Nanobody mutations at a helical surface of Pcc1

The nanobody covered a largely helical surface of the transcription factor Pcc1 from Archaeoglobales, where nonpolar side chains lay beside a few polar and acidic ones. All structures and binding outcomes here came from computation, and none was measured.

Target sequence: MLFCDGEVRIKHNFAEIISRALKPDDTQWNETTFEGDEIILRVKTPKIGSMMNAFDDYFLNLKAAFSVLKSLER

Starting nanobody: QVQLVESGGGLVQAGGSLRLSCAASGSFTSILVMGWYRQAPGKQRELVAAIMSNGKTTYADSVKGRFTISRDNAKNTVYLQMNSLKPGDTAVYYCNLLARARRRLGDYWGQGTQVTVSS

Predicted starting complex, target first:
């Protein structure tokens, strides 16, 4: 079986707390981790549509977190 | 499903102290940030203090050294100890929570509590 295998790395000052908040929702299809100031999102799915859905869910949560946390940097 | 209850506001003379409390309840799986914002009449809402899940705190320059944020994780409650109060601290103070509920990060706000500092 062929898989779609994707990785997104996002540099952010709050990478650790964001990644730890998202990690409990990991499935067999995705993995949330961090290295230093990078959020690392890995998705491996059998279909491209499933990968798109997984990353869309990630980005929706990241948008909420980034908006709030940006106000704390100032 | 997530509720914030603020308390501790009121009228105090300049130089006095107040302690604000905000208890979070409801079905959430994690809290990333708890904090306090304030809004005076005719002004924009501004950050006062925040405490993150890793324990890091941040303060507005105007309150640093006078206000202290702390939390009780067992009670999901955040506190703001306000010392050496000035008339310029008069505002409605809002509790804010960045939390995860049902796979969604969201921010939640209390109704606000009035703090009035008389000269």
């Amino acid at each position: 079986m062929l898989f779609c295998d994707g990785e997104v790395r996002i540099k952010h000052n709050f990478a650790e707390i964001i990644s730890r908040a998202l990690k409990p929702d990991d499935t067999q299809w995705n993995e949330t981790t961090f290295e230093g100031d990078e959020i690392i999102l890995r998705v491996k799915t059998p279909k491209i549509g499933s990968m798109m859905n997984a990353f869309d869910d990630y980005f929706l949560n990241l948008k909420a977190a980034f908006s709030v946390l940006k106000s704390l940097e100032r | 499903q997530v509720q914030l209850v603020e308390s501790g506001g009121g009228l105090v003379q300049a130089g006095g102290s107040l302690r604000l409390s905000c208890a979070a309840s409801g079905s959430f799986t994690s809290i990333l940030v708890m904090g306090w914002y304030r809004q005076a009449p005719g002004k924009q809402r501004e950050l006062v203090a925040a405490i993150m899940s890793n324990g890091k705190t941040t303060y507005a320059d105007s309150v640093k050294g006078r206000f202290t944020i702390s939390r009780d994780n067992a009670k999901n409650t955040v506190y703001l100890q306000m010392n050496s109060l000035k008339p310029g601290d008069t505002a409605v103070y809002y509790c804010n929570l960045l939390a995860r509920a049902r796979r969604r990060l969201g921010d939640y706000w209390g109704q606000g509590t009035q703090v009035t500092v008389s000269s």

Numbering ran sequentially along each chain, without an antibody scheme. Each step mutated the best design so far.

The first step, Asp107→Ser, changed a CDR3 residue that rested against the target's Val68. When it was introduced, the predicted complex was about as tight as before. Serine only grazed Val68, suggesting that the aspartate's contact added little. The starting design was retained.

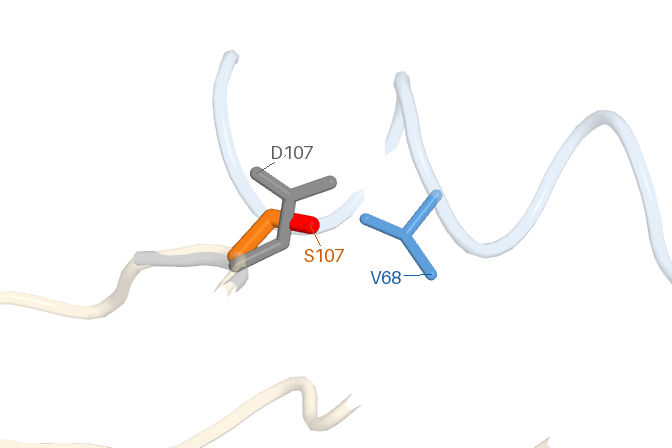
Asp107→Ser near Val68, with the old side chain gray, the new one orange and the target residue blue. Here and below, any dashes link polar atoms that lie close in one sampled model; the description keeps to bonds found in a majority of the models.

Ser30→Tyr and Ala50→Arg replaced a CDR1 serine that brushed the target's Ala21 and a CDR2 alanine that lay against its Leu72. Their predicted effect on binding was a reduction, and they were dropped. The variant could not be placed reliably; either larger side chain may have crowded the interface.

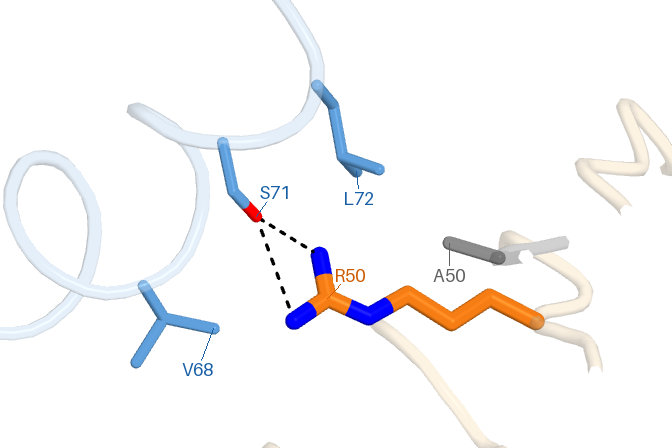
Ala50→Arg with the target's Val68, Ser71 and Leu72.

Leu98→Asp and Leu105→Asn came together in CDR3. Leu98 had touched the target's Ala65, Val68 and Leu69, while Leu105 met its Leu22 and Asn61, with a backbone hydrogen bond to the latter. The pair appeared highly detrimental to predicted binding and was discarded. No dependable binding geometry emerged, plausibly because burying polar groups against nonpolar ones costs them their hydration.

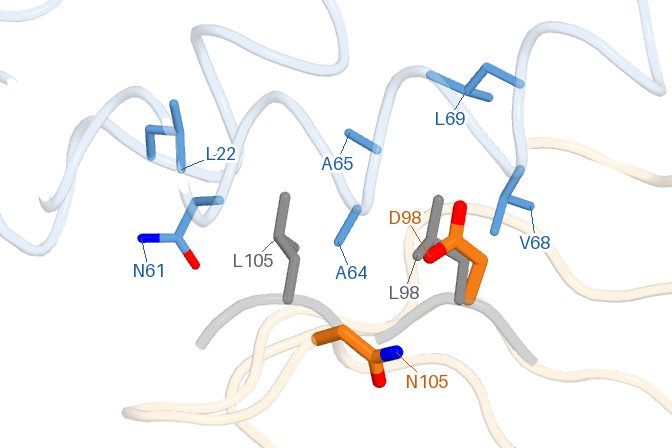
Leu98→Asp and Leu105→Asn laid onto the earlier design's pose, near the target's Leu22, Asn61, Ala65 and Val68.

Leu105→Asn was then tried alone, removing the leucine beside the target's Leu22 and Asn61. The starting design remained the better predicted binder by far. The variant's position was uncertain, but since asparagine retains the backbone's hydrogen-bonding groups, lost nonpolar contact was the likely cause.

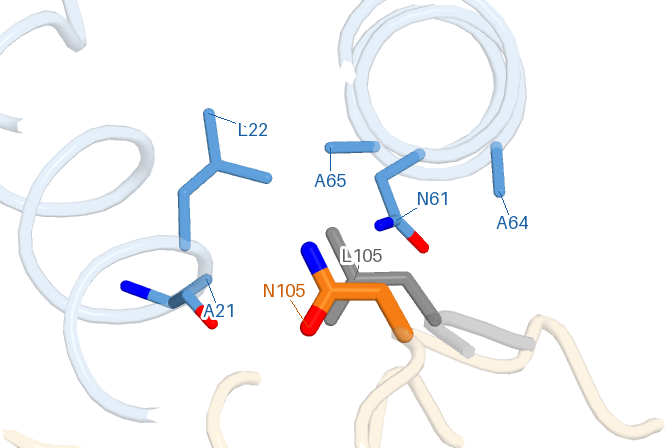
Leu105→Asn among the target's Ala21, Leu22, Asn61 and Ala65.

Leu32→Val shortened a CDR1 side chain that sat against the target's Ala21. In its presence, predicted binding appeared essentially unaffected, and leucine stayed. Valine only skimmed the target's Ile17 and Ala21, so a looser fit there seemed tolerable.

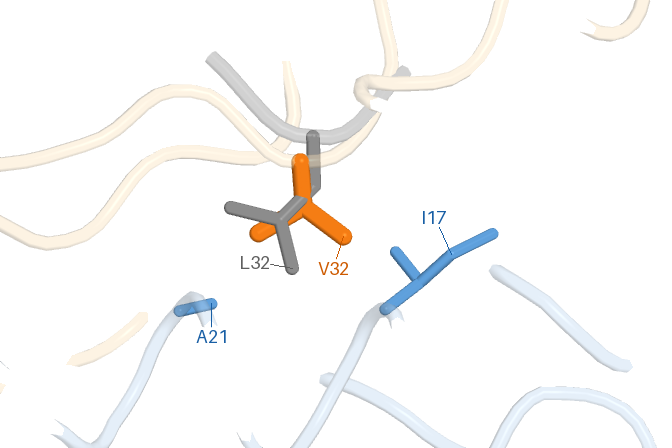
Leu32→Val beside the target's Ile17 and Ala21.

Asn54→Phe altered a CDR2 residue in contact with the target's Ile17. With it, the modelled complex seemed more loosely bound, and asparagine was kept. The ring may have been too bulky, though there was no trustworthy structure to show this.

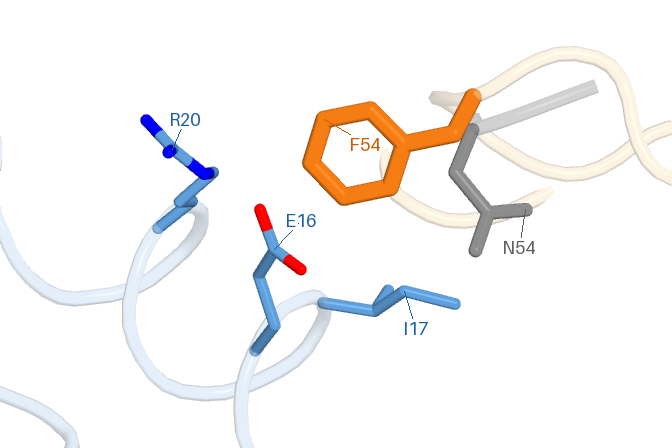
Asn54→Phe near the target's Glu16, Ile17 and Arg20.

Ser53→Ile replaced the neighboring serine, which just reached the target's Ile17. When it was introduced, predicted binding hardly changed, and it was not adopted. Isoleucine settled against the target's Ile17 and Arg20, but the nanobody lost contacts elsewhere, including that of its Leu105 with the target's Leu22. Gains and losses may have cancelled.

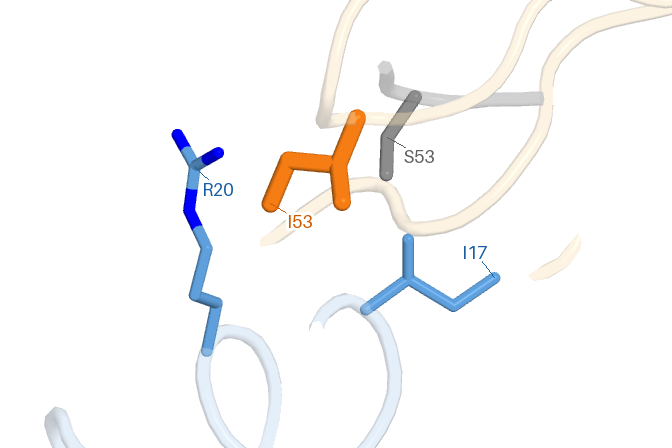
Ser53→Ile with the target's Ile17 and Arg20.

Leu32→Trp and Thr58→Asp changed the leucine on the target's Ala21 and a CDR2 threonine in faint contact with its Leu72. Judged against the best design so far, their computed effect was reduced binding, and both were dropped. The pose was unresolved, and either added bulk or added charge could have been responsible.

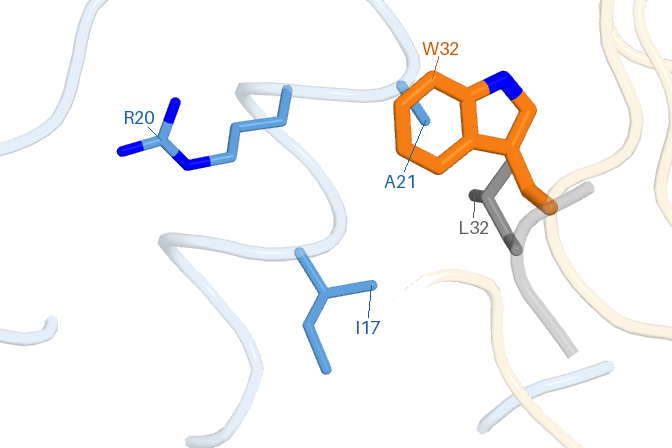
Leu32→Trp near the target's Ile17, Arg20 and Ala21.

Leu32→Phe, at the same contact with the target's Ala21, was paired with Met52→Leu in CDR2, where methionine touched the target's Phe14, Ile17 and Leu72. The pair appeared beneficial to predicted binding and was carried forward. Phe32 stayed on Ala21 and Leu52 on Phe14 and Leu72, while the nanobody's Arg100 and Leu105 gained contact with the target's Pro24 and Ala21, respectively. The nonpolar surfaces may have fitted better, but neither mutation could be credited alone.

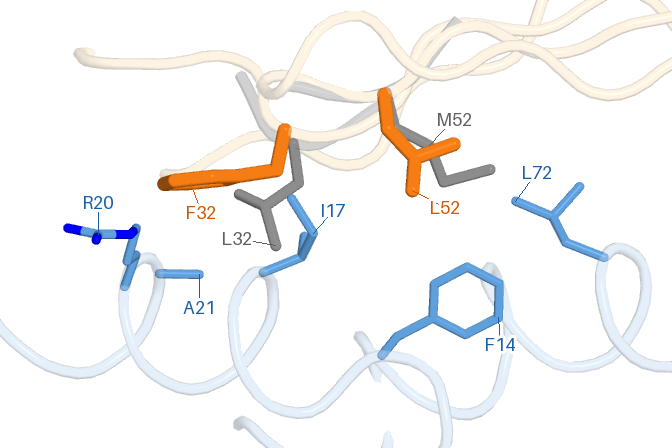
Leu32→Phe and Met52→Leu with the target's Phe14, Ile17, Ala21 and Leu72.

Phe32→Trp and Leu52→Gly revisited those positions, the former lying on the target's Ala21 and the latter on its Phe14 and Leu72. The best design so far was predicted to bind far better, and it stayed. The variant had no reliable placement; glycine probably left a nonpolar patch uncovered, and tryptophan may have been oversized.

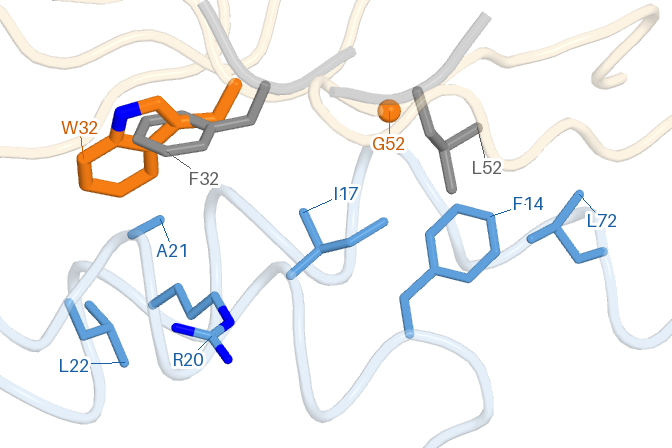
Phe32→Trp and Leu52→Gly near the target's Phe14, Ala21 and Leu72.

Phe32→Gly and Val33→Ile changed adjacent CDR1 residues that touched the target's Ala21 and Val68, respectively. In their presence, predicted binding appeared greatly diminished, and neither was kept. The new contacts were uncertain, but glycine could have left a gap or loosened the loop, and isoleucine could have lacked room.

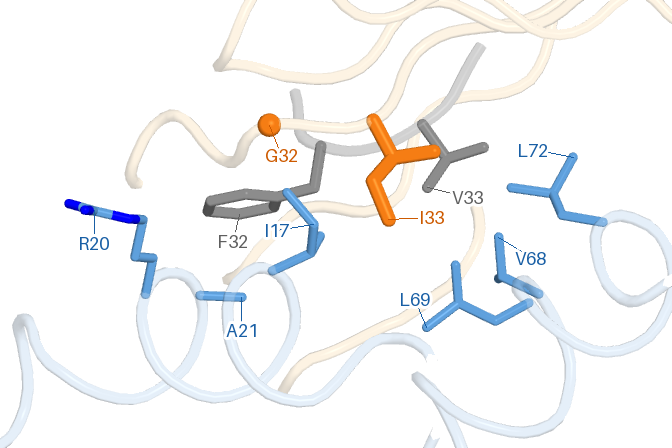
Phe32→Gly and Val33→Ile with the target's Ala21, Val68 and Leu72.

Arg103→Lys and Arg104→Asp followed in CDR3. Arg103 had formed a salt bridge with the target's Asp25, while Arg104 paired with its Asp57 and leaned on its Leu60. With these mutations, the modelled complex seemed more loosely bound, so both arginines stayed. No clear pose emerged, though an aspartate facing Asp57 would be expected to turn attraction into repulsion.

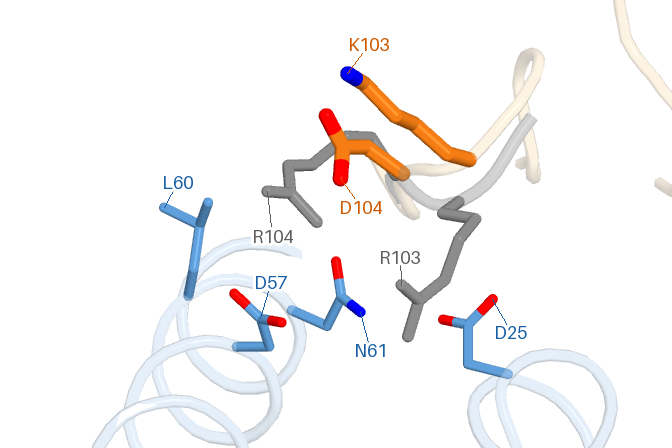
Arg103→Lys and Arg104→Asp near the target's Asp25, Asp57 and Leu60.

Asp107→Ser was tried again, with the aspartate still against the target's Val68. When it was introduced here, the predicted complex was tighter, and the mutation was carried forward. Serine again made only glancing contact with Val68, which did not explain the gain. Its value apparently depended on the changes at nanobody positions 32 and 52.

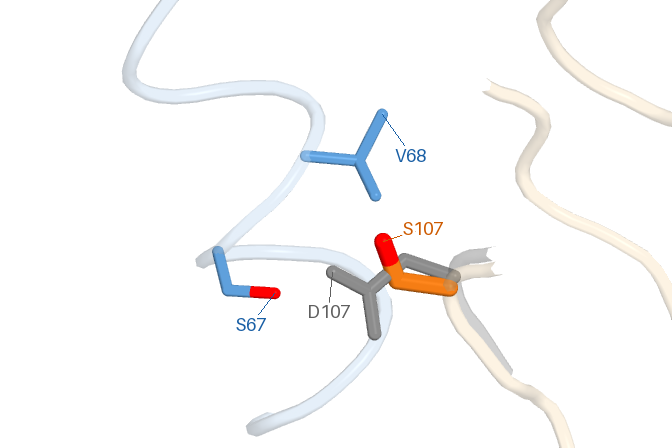
Asp107→Ser beside the target's Ser67 and Val68.

Arg103→Ser and Leu105→Ala shortened the arginine paired with the target's Asp25 and the leucine touching its Ala21 and Asn61. Their predicted effect on binding was a large reduction, and they were discarded. The variant could not be positioned with confidence. Losing the leucine may have sufficed, given the earlier Leu105→Asn result, though the missing charge could also have mattered.

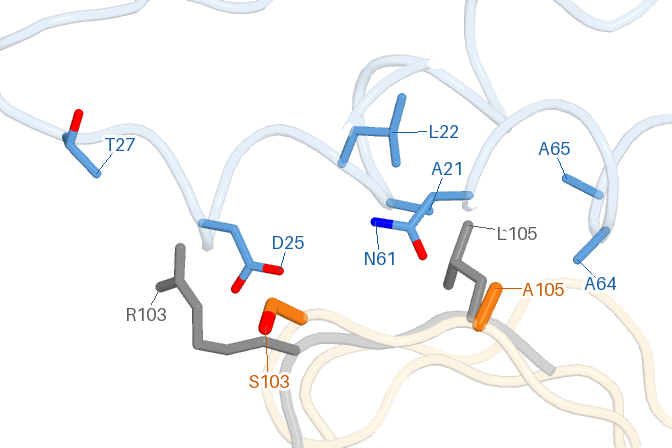
Arg103→Ser and Leu105→Ala with the target's Ala21, Asp25 and Asn61.

Thr58→Asn and Tyr59→Phe changed CDR2 residues that lightly touched the target's Leu72 and Arg74, respectively. They appeared inconsequential for predicted binding and were not adopted. Asn58 hydrogen-bonded to the backbone of Leu72, while Phe59 made no lasting contact. The new bond may simply have replaced one to water.

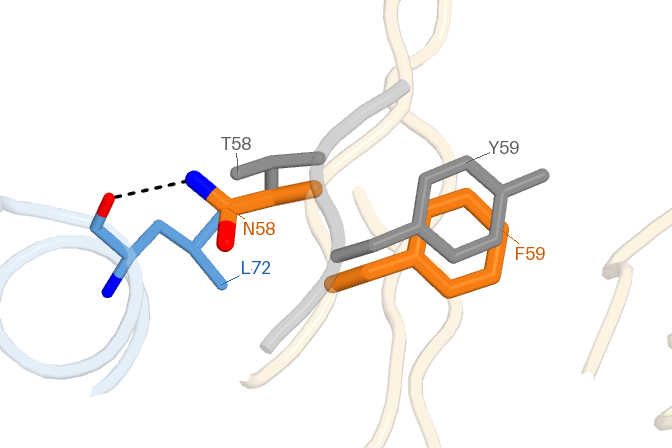
Thr58→Asn and Tyr59→Phe near the target's Leu72.

Thr58→Lys and Arg104→Tyr replaced the threonine that brushed the target's Leu72 and the arginine that engaged its Asp57 and Leu60. The best design so far remained the better predicted binder. Lys58 hydrogen-bonded to the target's backbone at Leu72 and Arg74, and Tyr104 still lay on Leu60, but the salt bridge to Asp57 was gone. That loss may have outweighed the new bonds.

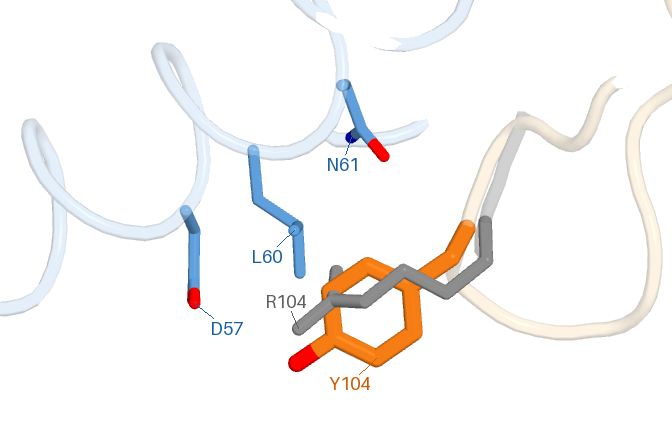
Arg104→Tyr with the target's Asp57, Leu60 and Asn61.

Arg100→Asn and Arg103→His replaced arginines that both formed salt bridges with the target's Asp25; Arg100 also touched its Pro24 and hydrogen-bonded to its Ala21 backbone. In the presence of these mutations, predicted binding appeared sharply diminished, and they were dropped. Both new residues hydrogen-bonded to Asp25, and Asn100 kept the backbone bond, suggesting that neutral partners were poor substitutes for positive charge.

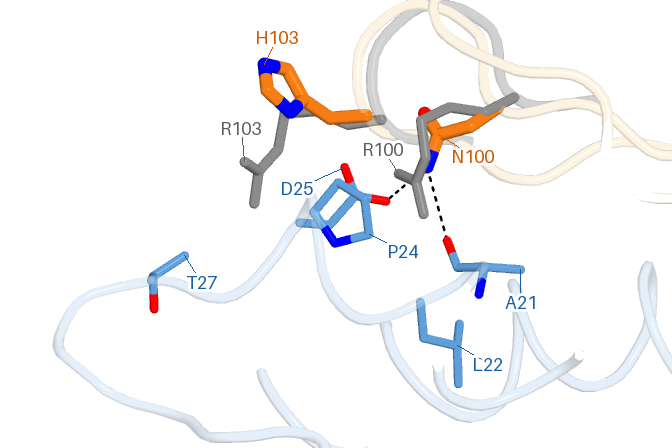
Arg100→Asn and Arg103→His near the target's Ala21, Pro24 and Asp25.

Phe32→Leu restored the original residue facing the target's Ala21, while Leu98→Phe enlarged the side chain on its Ala65 and Val68. With both, the modelled complex seemed much more tightly bound, and both were carried forward. Phe98 extended its reach to the target's Ala64, and Leu32 to its Ile17. The nanobody's Thr29 and Ser30 gained hydrogen bonds to the target's Asp25 and Ala21 backbone, respectively, although its Tyr37 lost one to the target's Ser71. The ring plausibly filled space over the small alanines as CDR1 settled closer, but the mutations were not tested separately.

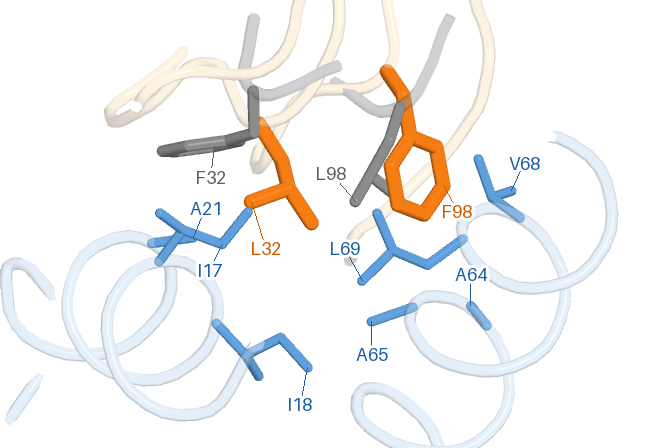
Phe32→Leu and Leu98→Phe with the target's Ile17, Ala21, Ala64, Ala65 and Val68.

Val33→Tyr changed a valine that now rested on the target's Leu72. When it was introduced, the predicted complex was far weaker, and valine stayed. Tyrosine reached the target's Val68 as well as Leu72, but the nanobody's Thr29, Leu32 and Ala50 lost interactions with the target's Asp25, Ile17 and Leu72, respectively. The large ring probably displaced its neighbors.

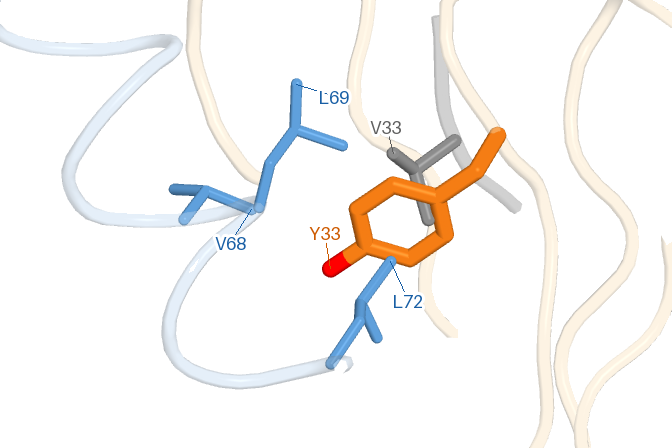
Val33→Tyr beside the target's Val68, Leu69 and Leu72.

The best design overall carried Met52→Leu, Leu98→Phe and Asp107→Ser, and was predicted to bind far better than the starting nanobody, with a confidently modelled interface.

Final sequence: QVQLVESGGGLVQAGGSLRLSCAASGSFTSILVMGWYRQAPGKQRELVAAILSNGKTTYADSVKGRFTISRDNAKNTVYLQMNSLKPGDTAVYYCNLFARARRRLGSYWGQGTQVTVSS

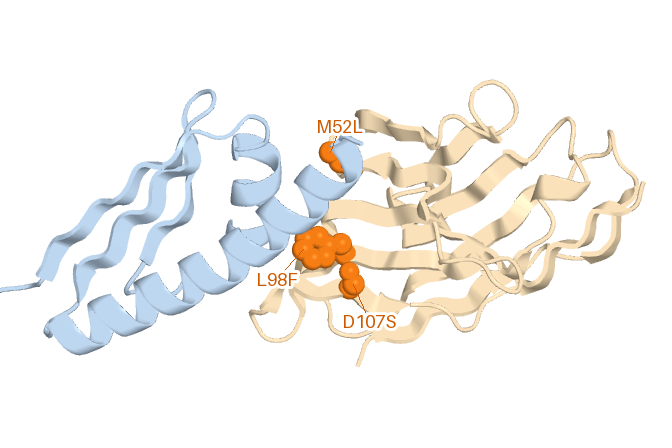
The whole final complex, with the target pale blue, the nanobody pale orange and the side chains that differ from the start as orange spheres.

The predictions favored well-fitted nonpolar side chains over the target's helices. The nanobody's Leu105 lay on the target's Leu22 and Asn61, its Phe98 on the target's Ala64, Ala65 and Val68, and its Leu52 on the target's Phe14, Ile17 and Leu69. They also favored a medium-sized nonpolar residue at nanobody position 32, a compact valine at 33 and, depending on context, serine at 107. Arginines at 100, 103 and 104 suited the acidic region around the target's Asp25 and Asp57.

The predictions disfavored a polar replacement for the nanobody's Leu105 and aromatic rings at its positions 33 and 54. Paired mutations also argued, less directly, against removing those arginines, and against glycine at 32 or 52, tryptophan at 32, arginine at 50 and aspartate at 98. Extra contacts from nanobody positions 53 and 58 came with no predicted gain.